# Side-chain swaps in a minibinder against a Bacillota stress protein

Target, a stress protein from Bacillota (possibly one domain of it): MVEHIVLFKLKPEATPEQKEELIRRLRGMAGKIEGIVHLSAGESFTQRHKGYTVGLVVRFVDRETLERYGRHPEHVPVKQYVDQVCEDVIAVDYEIRS

Starting binder, a helical minibinder of 81 residues: SNEEKYSKKELKEMKEALEMWEKYIKRKIEEGMSEEEFEKPLKILDNLMAKEYGEIYKKYFKEFYERMRKKFEEEKKRRNQ

Co-folded model of the target and the binder:
């Protein structure tokens, strides 16, 4: 299995409504993309985020599914919205071993 | 050239992406979609394909777009009858 962890830094001009919409769109992918085991997204409730106030965790069955996710019609418009409202994104991908 | 070996894998990935998008767009057409709702996601896909695959995608995307446009127009006509 693969864990995909993403941290989002919103643009300075982004509104609270845009942050809420980003989170709704991230969460809205749940159950719509084959091979996602688990998906969660939300706003940081602590101050240690260094400006990356929104997080996403997606668990995939394998690396190939993570690659398909990048091109998936349920994901691509969300990525476009990320590009619109975020100034930076940090992503970490690692294998989960049993 | 070595490009042909990489194009084979990239061609497969590209065709799989187009198949996923075709299923998605067909479903949205059947649910009813405006001209903007049709064109906007296809513009996103075109930009993605151009960025990821360069020139090799052009023929496949053109054929894909024509199929989707035809289906969109047929559904639009059916709903107006």
């Amino acid at each position: 299995m693969v864990e995909h962890i993403v941290l989002f830094k919103l643009k300075p001009e982004a509104t609270p409504e845009q942050k809420e919409e980003l989170i709704r769109r991230l969460r809205g992918m749940a159950g719509k993309i084959e091979g996602i085991v688990h998906l969660s997204a939300g706003e940081s409730f602590t101050q240690r985020h260094k400006g990356y106030t929104v997080g996403l965790v997606v668990r995939f069955v394998d690396r190939e599914t993570l690659e398909r996710y990048g091109r998936h019609p349920e994901h691509v418009p969300v990525k476009q919205y990320v590009d619109q409202v975020c100034e930076d994104v940090i992503a970490v991908d690692y294998e989960i071993r049993s | 050239s070595n490009e042909e070996k990489y194009s084979k894998k990239e061609l497969k990935e590209m065709k799989e992406a187009l198949e996923m998008w075709e299923k998605y767009i067909k479903r949205k057409i059947e649910e009813g979609m405006s001209e903007e709702e049709f064109e906007k996601p296809l513009k996103i896909l075109d930009n993605l394909m151009a960025k990821e695959y360069g020139e090799i995608y052009k023929k496949y995307f053109k054929e894909f777009y024509e199929r989707m446009r035809k289906k969109f127009e047929e559904e639009k006509k059916r709903r107006n009858q």

The site centres on target loop H72–P73–E74 and the helical residues around it, including R71, V76 and Q80. The binder meets it with helices 1 and 2. All structures and binding effects here are computed, not measured, and may be mistaken. Each step modifies the parent sequence, meaning the best design so far. Swaps always refer to the binder, and their contact partners to the target.

Step 1. K5Y+M14L replaces a loop lysine and a helix 1 methionine, neither in steady contact with the target. The predicted effect on binding is inconsequential. The new side chains also stay off the target, which probably explains the indifference. The parent sequence is kept.

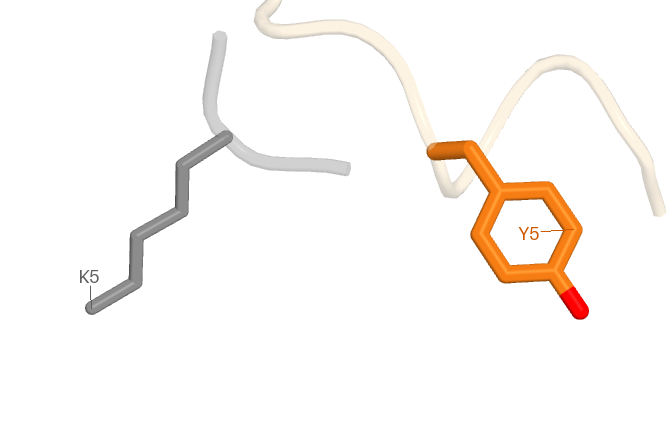
K5Y, with the old binder laid onto the new pose and no target residue near enough to draw; close-ups show old side chains in gray, new ones in orange and target residues in blue. Dashes in these pictures mark polar contacts in a single prediction; a bond that most other predictions lack is treated as absent in the text.

Step 2. E16Q+W21F+Y24F+Y53L alters two central and two peripheral positions. W21 hydrogen-bonds to the backbone of R71 and rests on P73 and V76, Y24 lies against P73 and E74, and E16 and Y53 graze R68 and R71, respectively. The set is a predicted loss for binding, and the variant cannot be placed reliably. Phenylalanine lacks tryptophan's hydrogen-bond donor, a possible cause, though any of the swaps may contribute. The parent stands.

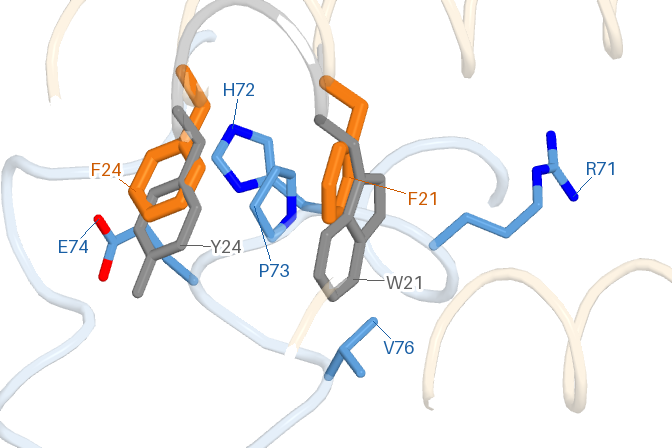
W21F and Y24F beside target R71, H72, P73, E74 and V76.

Step 3. W21Y alone tests the tryptophan that engages R71, P73 and V76. Binding drops in the model, and no dependable pose emerges. Aromatic character is evidently insufficient: the indole probably combines a broad packing face with an NH aimed at the R71 backbone, a geometry that tyrosine cannot copy. W21 is retained.

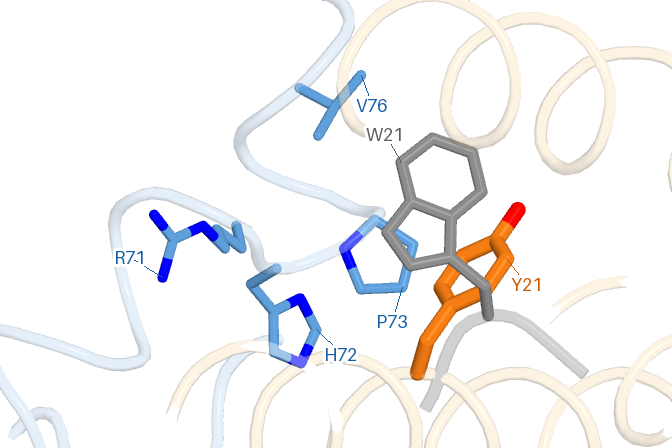
W21Y beside target R71, H72, P73 and V76.

Step 4. E16Y+Y24G+I44S+L48E replaces the glutamate near R68, the tyrosine over P73 and E74, and two helix 2 residues: I44 against Q80 and L48 against R71. Predicted binding comes out weaker than for the parent sequence, which is kept. The binding mode is uncertain. Trading three packing side chains for small or charged ones plausibly removes too much nonpolar surface.

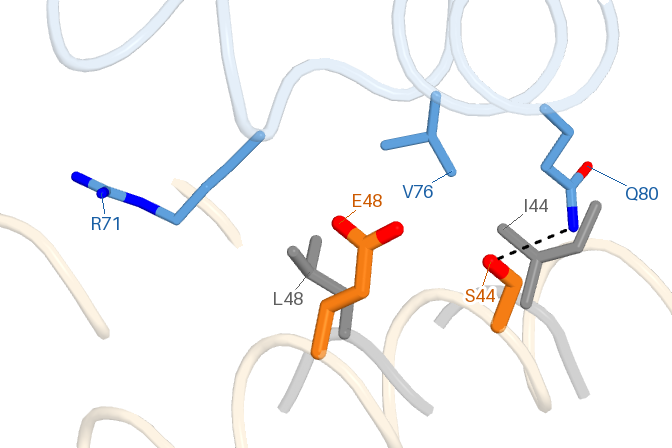
I44S and L48E beside target R71, V76 and Q80.

Step 5. E16N+M20F+Y24H+I44T changes the residues that meet R68 (lightly), H72, the P73–E74 pair and Q80, in that order. Computed binding goes down, again without a trustworthy pose. A rigid ring at 20 may fit poorly, and the more polar residues at 24 and 44 may pack less well, but these effects cannot be separated. The swaps are discarded.

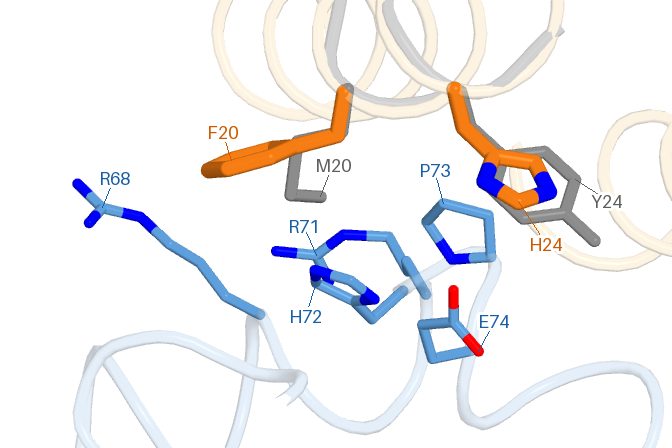
M20F and Y24H, with the variant laid onto the earlier design's pose, near target R68, R71, H72, P73 and E74.

Step 6. L48F replaces the helix 2 leucine that lies against R71. Introducing it greatly raises predicted affinity. F48 reaches both R71 and V76, and its neighbours adjust: E16 forms a salt bridge with R71, W21 adds H72, and I44 shifts its packing from Q80 to P77. The larger, flat ring likely fills space that leucine leaves open between the arginine and the valine. This variant becomes the parent sequence.

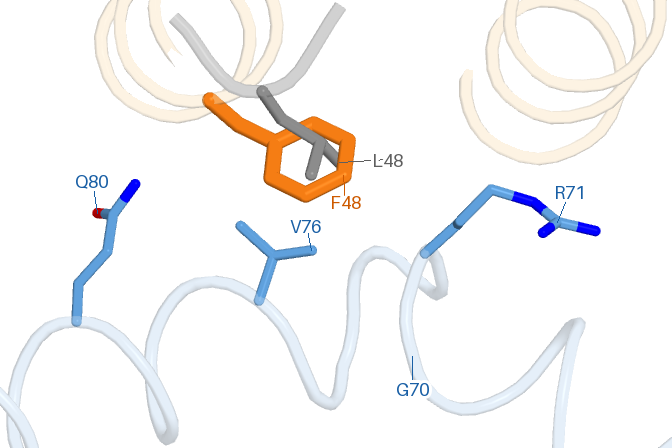
L48F beside target G70, R71, V76 and Q80.

Step 7. K12R exchanges a helix 1 lysine that has no stable target partner. The modelled effect is negligible. The arginine keeps the charge and likewise finds no partner, so the swap probably has little to act on. It is not adopted.

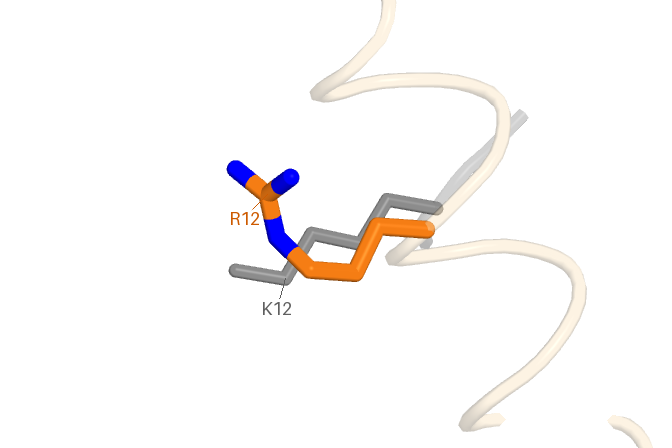
K12R, with no target residue near enough to draw.

Step 8. M20L+Y24H+I44T+F48Y acts across the interface. In the parent, M20 spans R68, R71, H72 and P73, Y24 covers P73 and E74, I44 touches P77 and has a backbone hydrogen bond to Q80, and F48 meets R71 and V76. The combination is predicted to cost binding. The new residues at 24, 44 and 48 keep the same partners, but L20 reaches only H72 and P73, and W21 loses H72. Leucine's shorter reach may be responsible, as may the added polarity elsewhere. The parent is unchanged.

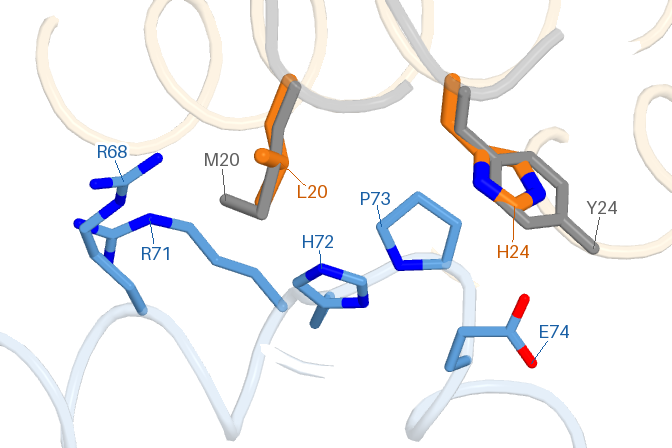
M20L and Y24H beside target R68, R71, H72, P73 and E74.

Step 9. A17E enlarges the helix 1 alanine that sits against R71. Modelled binding falls sharply, and the binder has no well-defined placement. Although glutamate could in principle pair with arginine, this position probably lies too close to the target to admit a long, charged side chain. A17 stays.

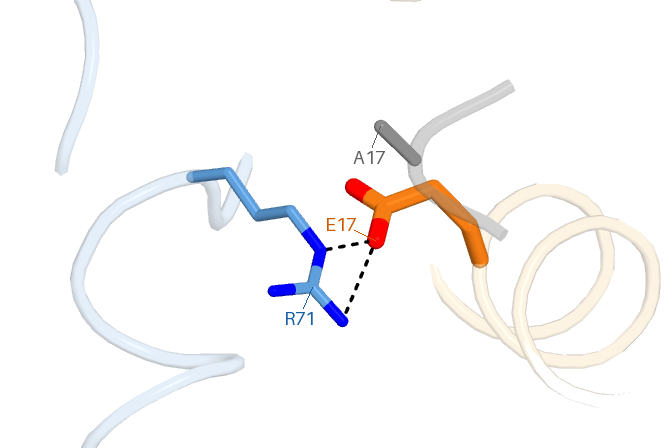
A17E beside target R71.

Step 10. W21Y+K23E+E30K+F48H replaces both the tryptophan on R71, H72, P73 and V76 and the phenylalanine on R71 and V76, while reversing two helix 1 charges away from the interface. Predicted binding comes out far weaker than for the parent, with no reliable pose. W21Y is already unfavorable alone in step 3, and a smaller, more polar ring at 48 may compound it. Nothing is carried forward.

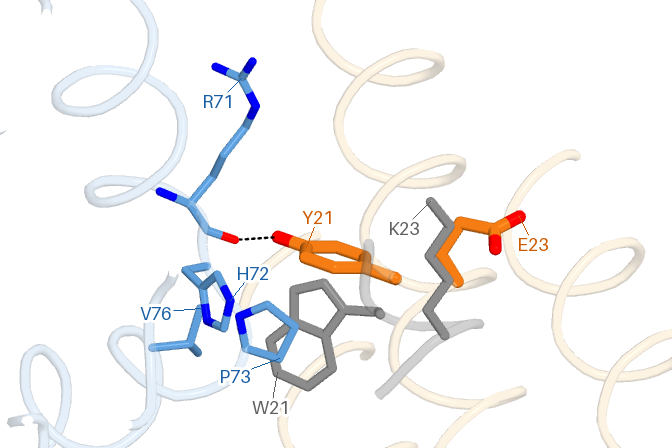
W21Y and K23E, with target R71, H72, P73 and V76.

Step 11. Y6L+W21F+E30K+E66K combines a swap at the same tryptophan with changes in a loop, helix 1 and helix 3 at residues that do not contact the target. Computed binding goes down steeply. F21 still rests on P73 and V76 but lacks both the H72 contact and the hydrogen bond to R71. Y24 loses E74, while I44 gains V76. As the only swap at the interface, W21F is the likeliest cause, though it is not isolated. The parent is kept.

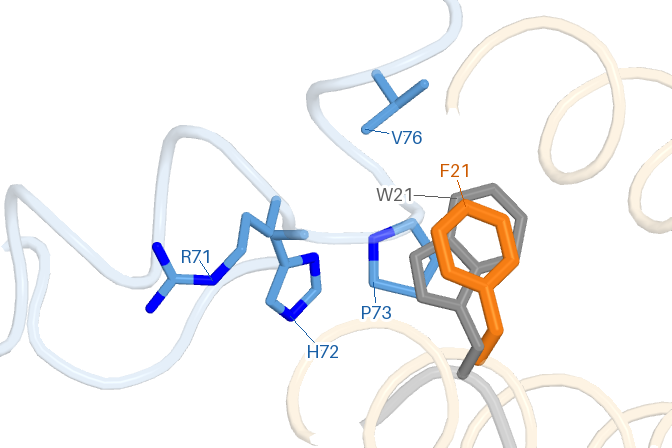
W21F beside target R71, H72, P73 and V76.

Step 12. K5Y+M14I returns to the non-contacting positions of step 1. Introducing the pair raises predicted affinity, and it enters the parent sequence. Neither new residue touches the target steadily, and Y24 gives up E74, so the contacts do not explain the gain. Nor can isoleucine take the credit over leucine, because the background now also contains F48.

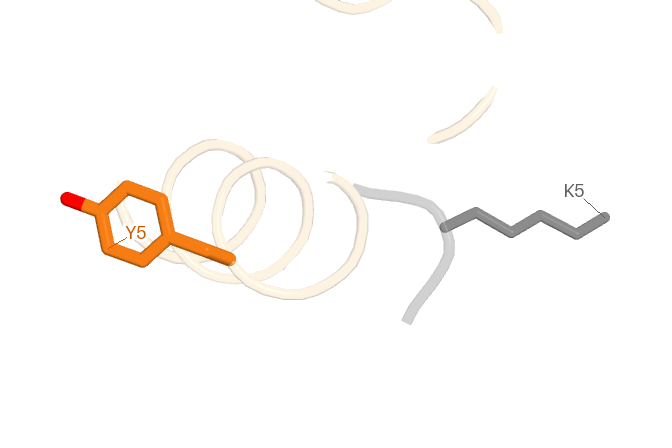
K5Y, with the old binder laid onto the new pose and no target residue near enough to draw.

Step 13. W21Q+I44F+F48L+Y53I replaces the tryptophan over R71–P73 and V76, the isoleucine on P77, the phenylalanine on R71 and V76, and a tyrosine that brushes R71. The predicted effect is strongly detrimental, and the pose is unresolved. Removing the rings at 21 and 48 together probably dismantles the core of the interface, consistent with steps 3 and 6. The set is dropped.

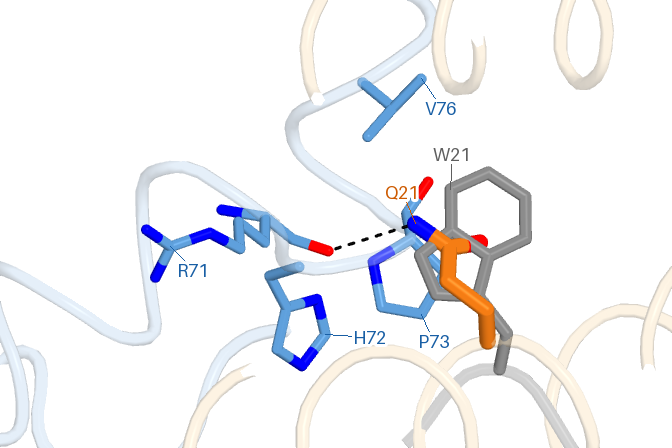
W21Q beside target R71, H72, P73 and V76.

Step 14. F48G removes the side chain that bridges R71 and V76. It is a large predicted loss for binding. G48 makes no lasting contact, and the parent's salt bridge from binder K51 to target D83 also disappears. The ring probably both fills the interface and positions helix 2, which glycine may additionally loosen. F48 is retained.

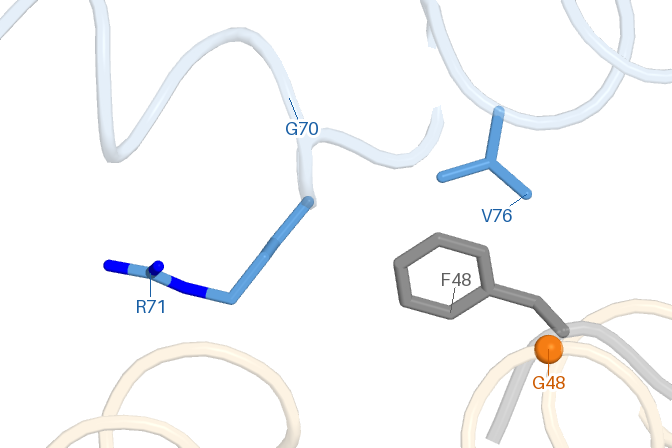
F48G beside target G70, R71 and V76.

Step 15. W21K+Y24R+N47Q+K51R changes the central tryptophan, the tyrosine on P73, an asparagine skimming Q80 and the lysine paired with D83. Binding drops heavily in the model, which finds no convincing placement. The helix 2 swaps are conservative, so suspicion falls on the two positive charges that replace aromatic packing over the loop, near R71. The parent stands.

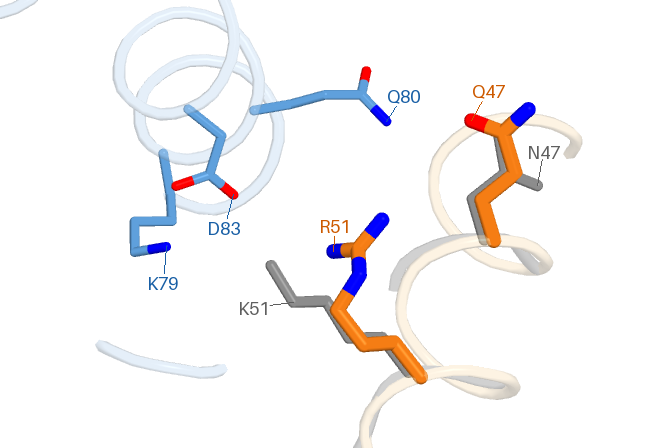
K51R and N47Q, with the variant laid onto the earlier design's pose, near target K79, Q80 and D83.

Step 16. Y6L+E16D+M49L+I56G shortens the glutamate that forms a salt bridge with R71 and alters non-contacting residues in a loop, helix 2 and helix 3. Predicted binding comes out stronger than for the parent, and all four swaps are adopted. D16 only grazes R71, and the others remain off the target. The contacts do not account for the improvement, but the salt bridge appears dispensable in this background.

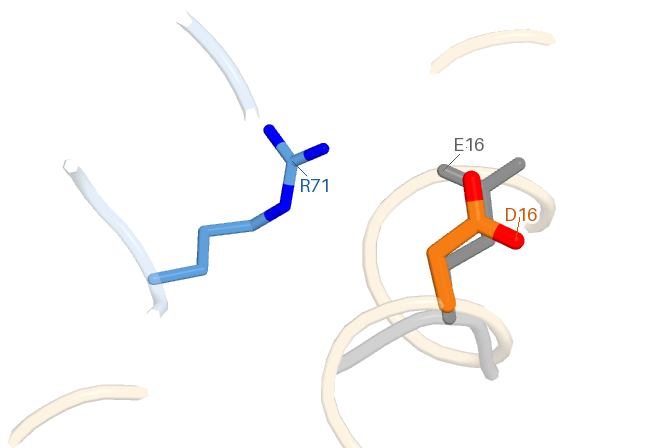
E16D beside target R71.

Step 17. E13A+I44L+K51D+Y53K replaces E13, which lies against R71; I44, which meets P77 and Q80; K51, the partner of D83; and Y53, at the fringe of R71. Computed binding goes down markedly. A13 makes a backbone hydrogen bond to R71, and L44 keeps P77 but loses the bond to Q80. D51 and K53 have no steady partners. Turning the attraction to D83 into potential repulsion is a plausible cause, though no variant tests it alone. The parent is kept.

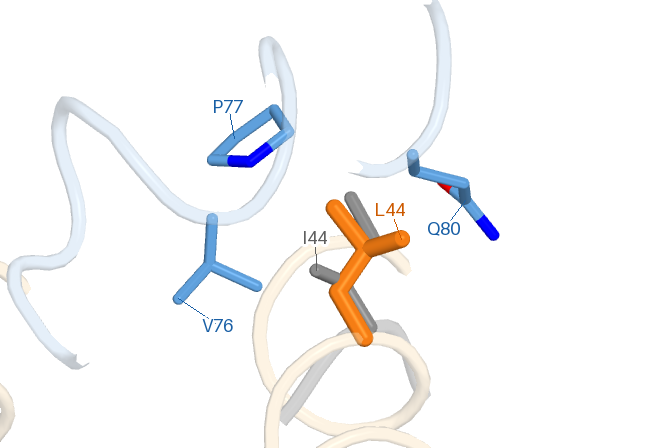
I44L beside target V76, P77 and Q80.

The best design is that of step 16, carrying K5Y+Y6L+M14I+E16D+L48F+M49L+I56G. It is predicted to bind far better than the starting binder, and its interface is modelled with confidence.

Final sequence: SNEEYLSKKELKEIKDALEMWEKYIKRKIEEGMSEEEFEKPLKILDNFLAKEYGEGYKKYFKEFYERMRKKFEEEKKRRNQ

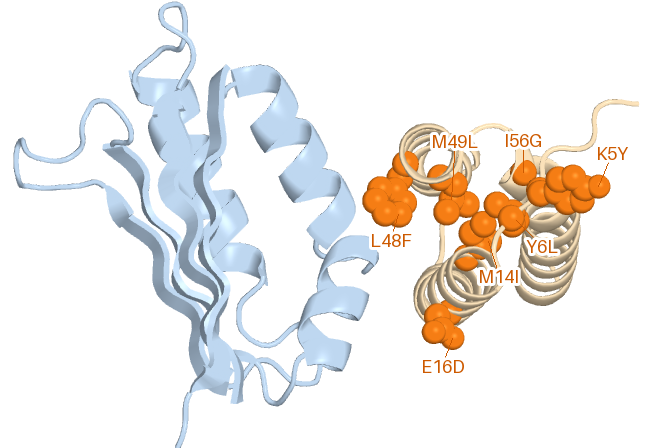
The final complex, with the target in pale blue, the binder in pale orange and side chains that differ from the start as orange spheres.

For this target, the predictions favor close, largely nonpolar packing around R71, the H72–P73 loop and V76. Single swaps give the firmest support to three binder positions: tryptophan at 21, covering the loop and V76 while hydrogen-bonding to the R71 backbone; phenylalanine at 48, spanning R71 and V76; and alanine at 17, where room beside R71 appears scarce. Combined swaps suggest, less firmly, keeping a long, flexible methionine at 20, tyrosine at 24 on P73, isoleucine at 44 on P77, and lysine at 51 opposite D83. The predictions disfavor smaller side chains at 21 or 48, glutamate at 17, and replacing packing residues with charged ones. Charge pairing with R71 seems to matter less than the fit around it.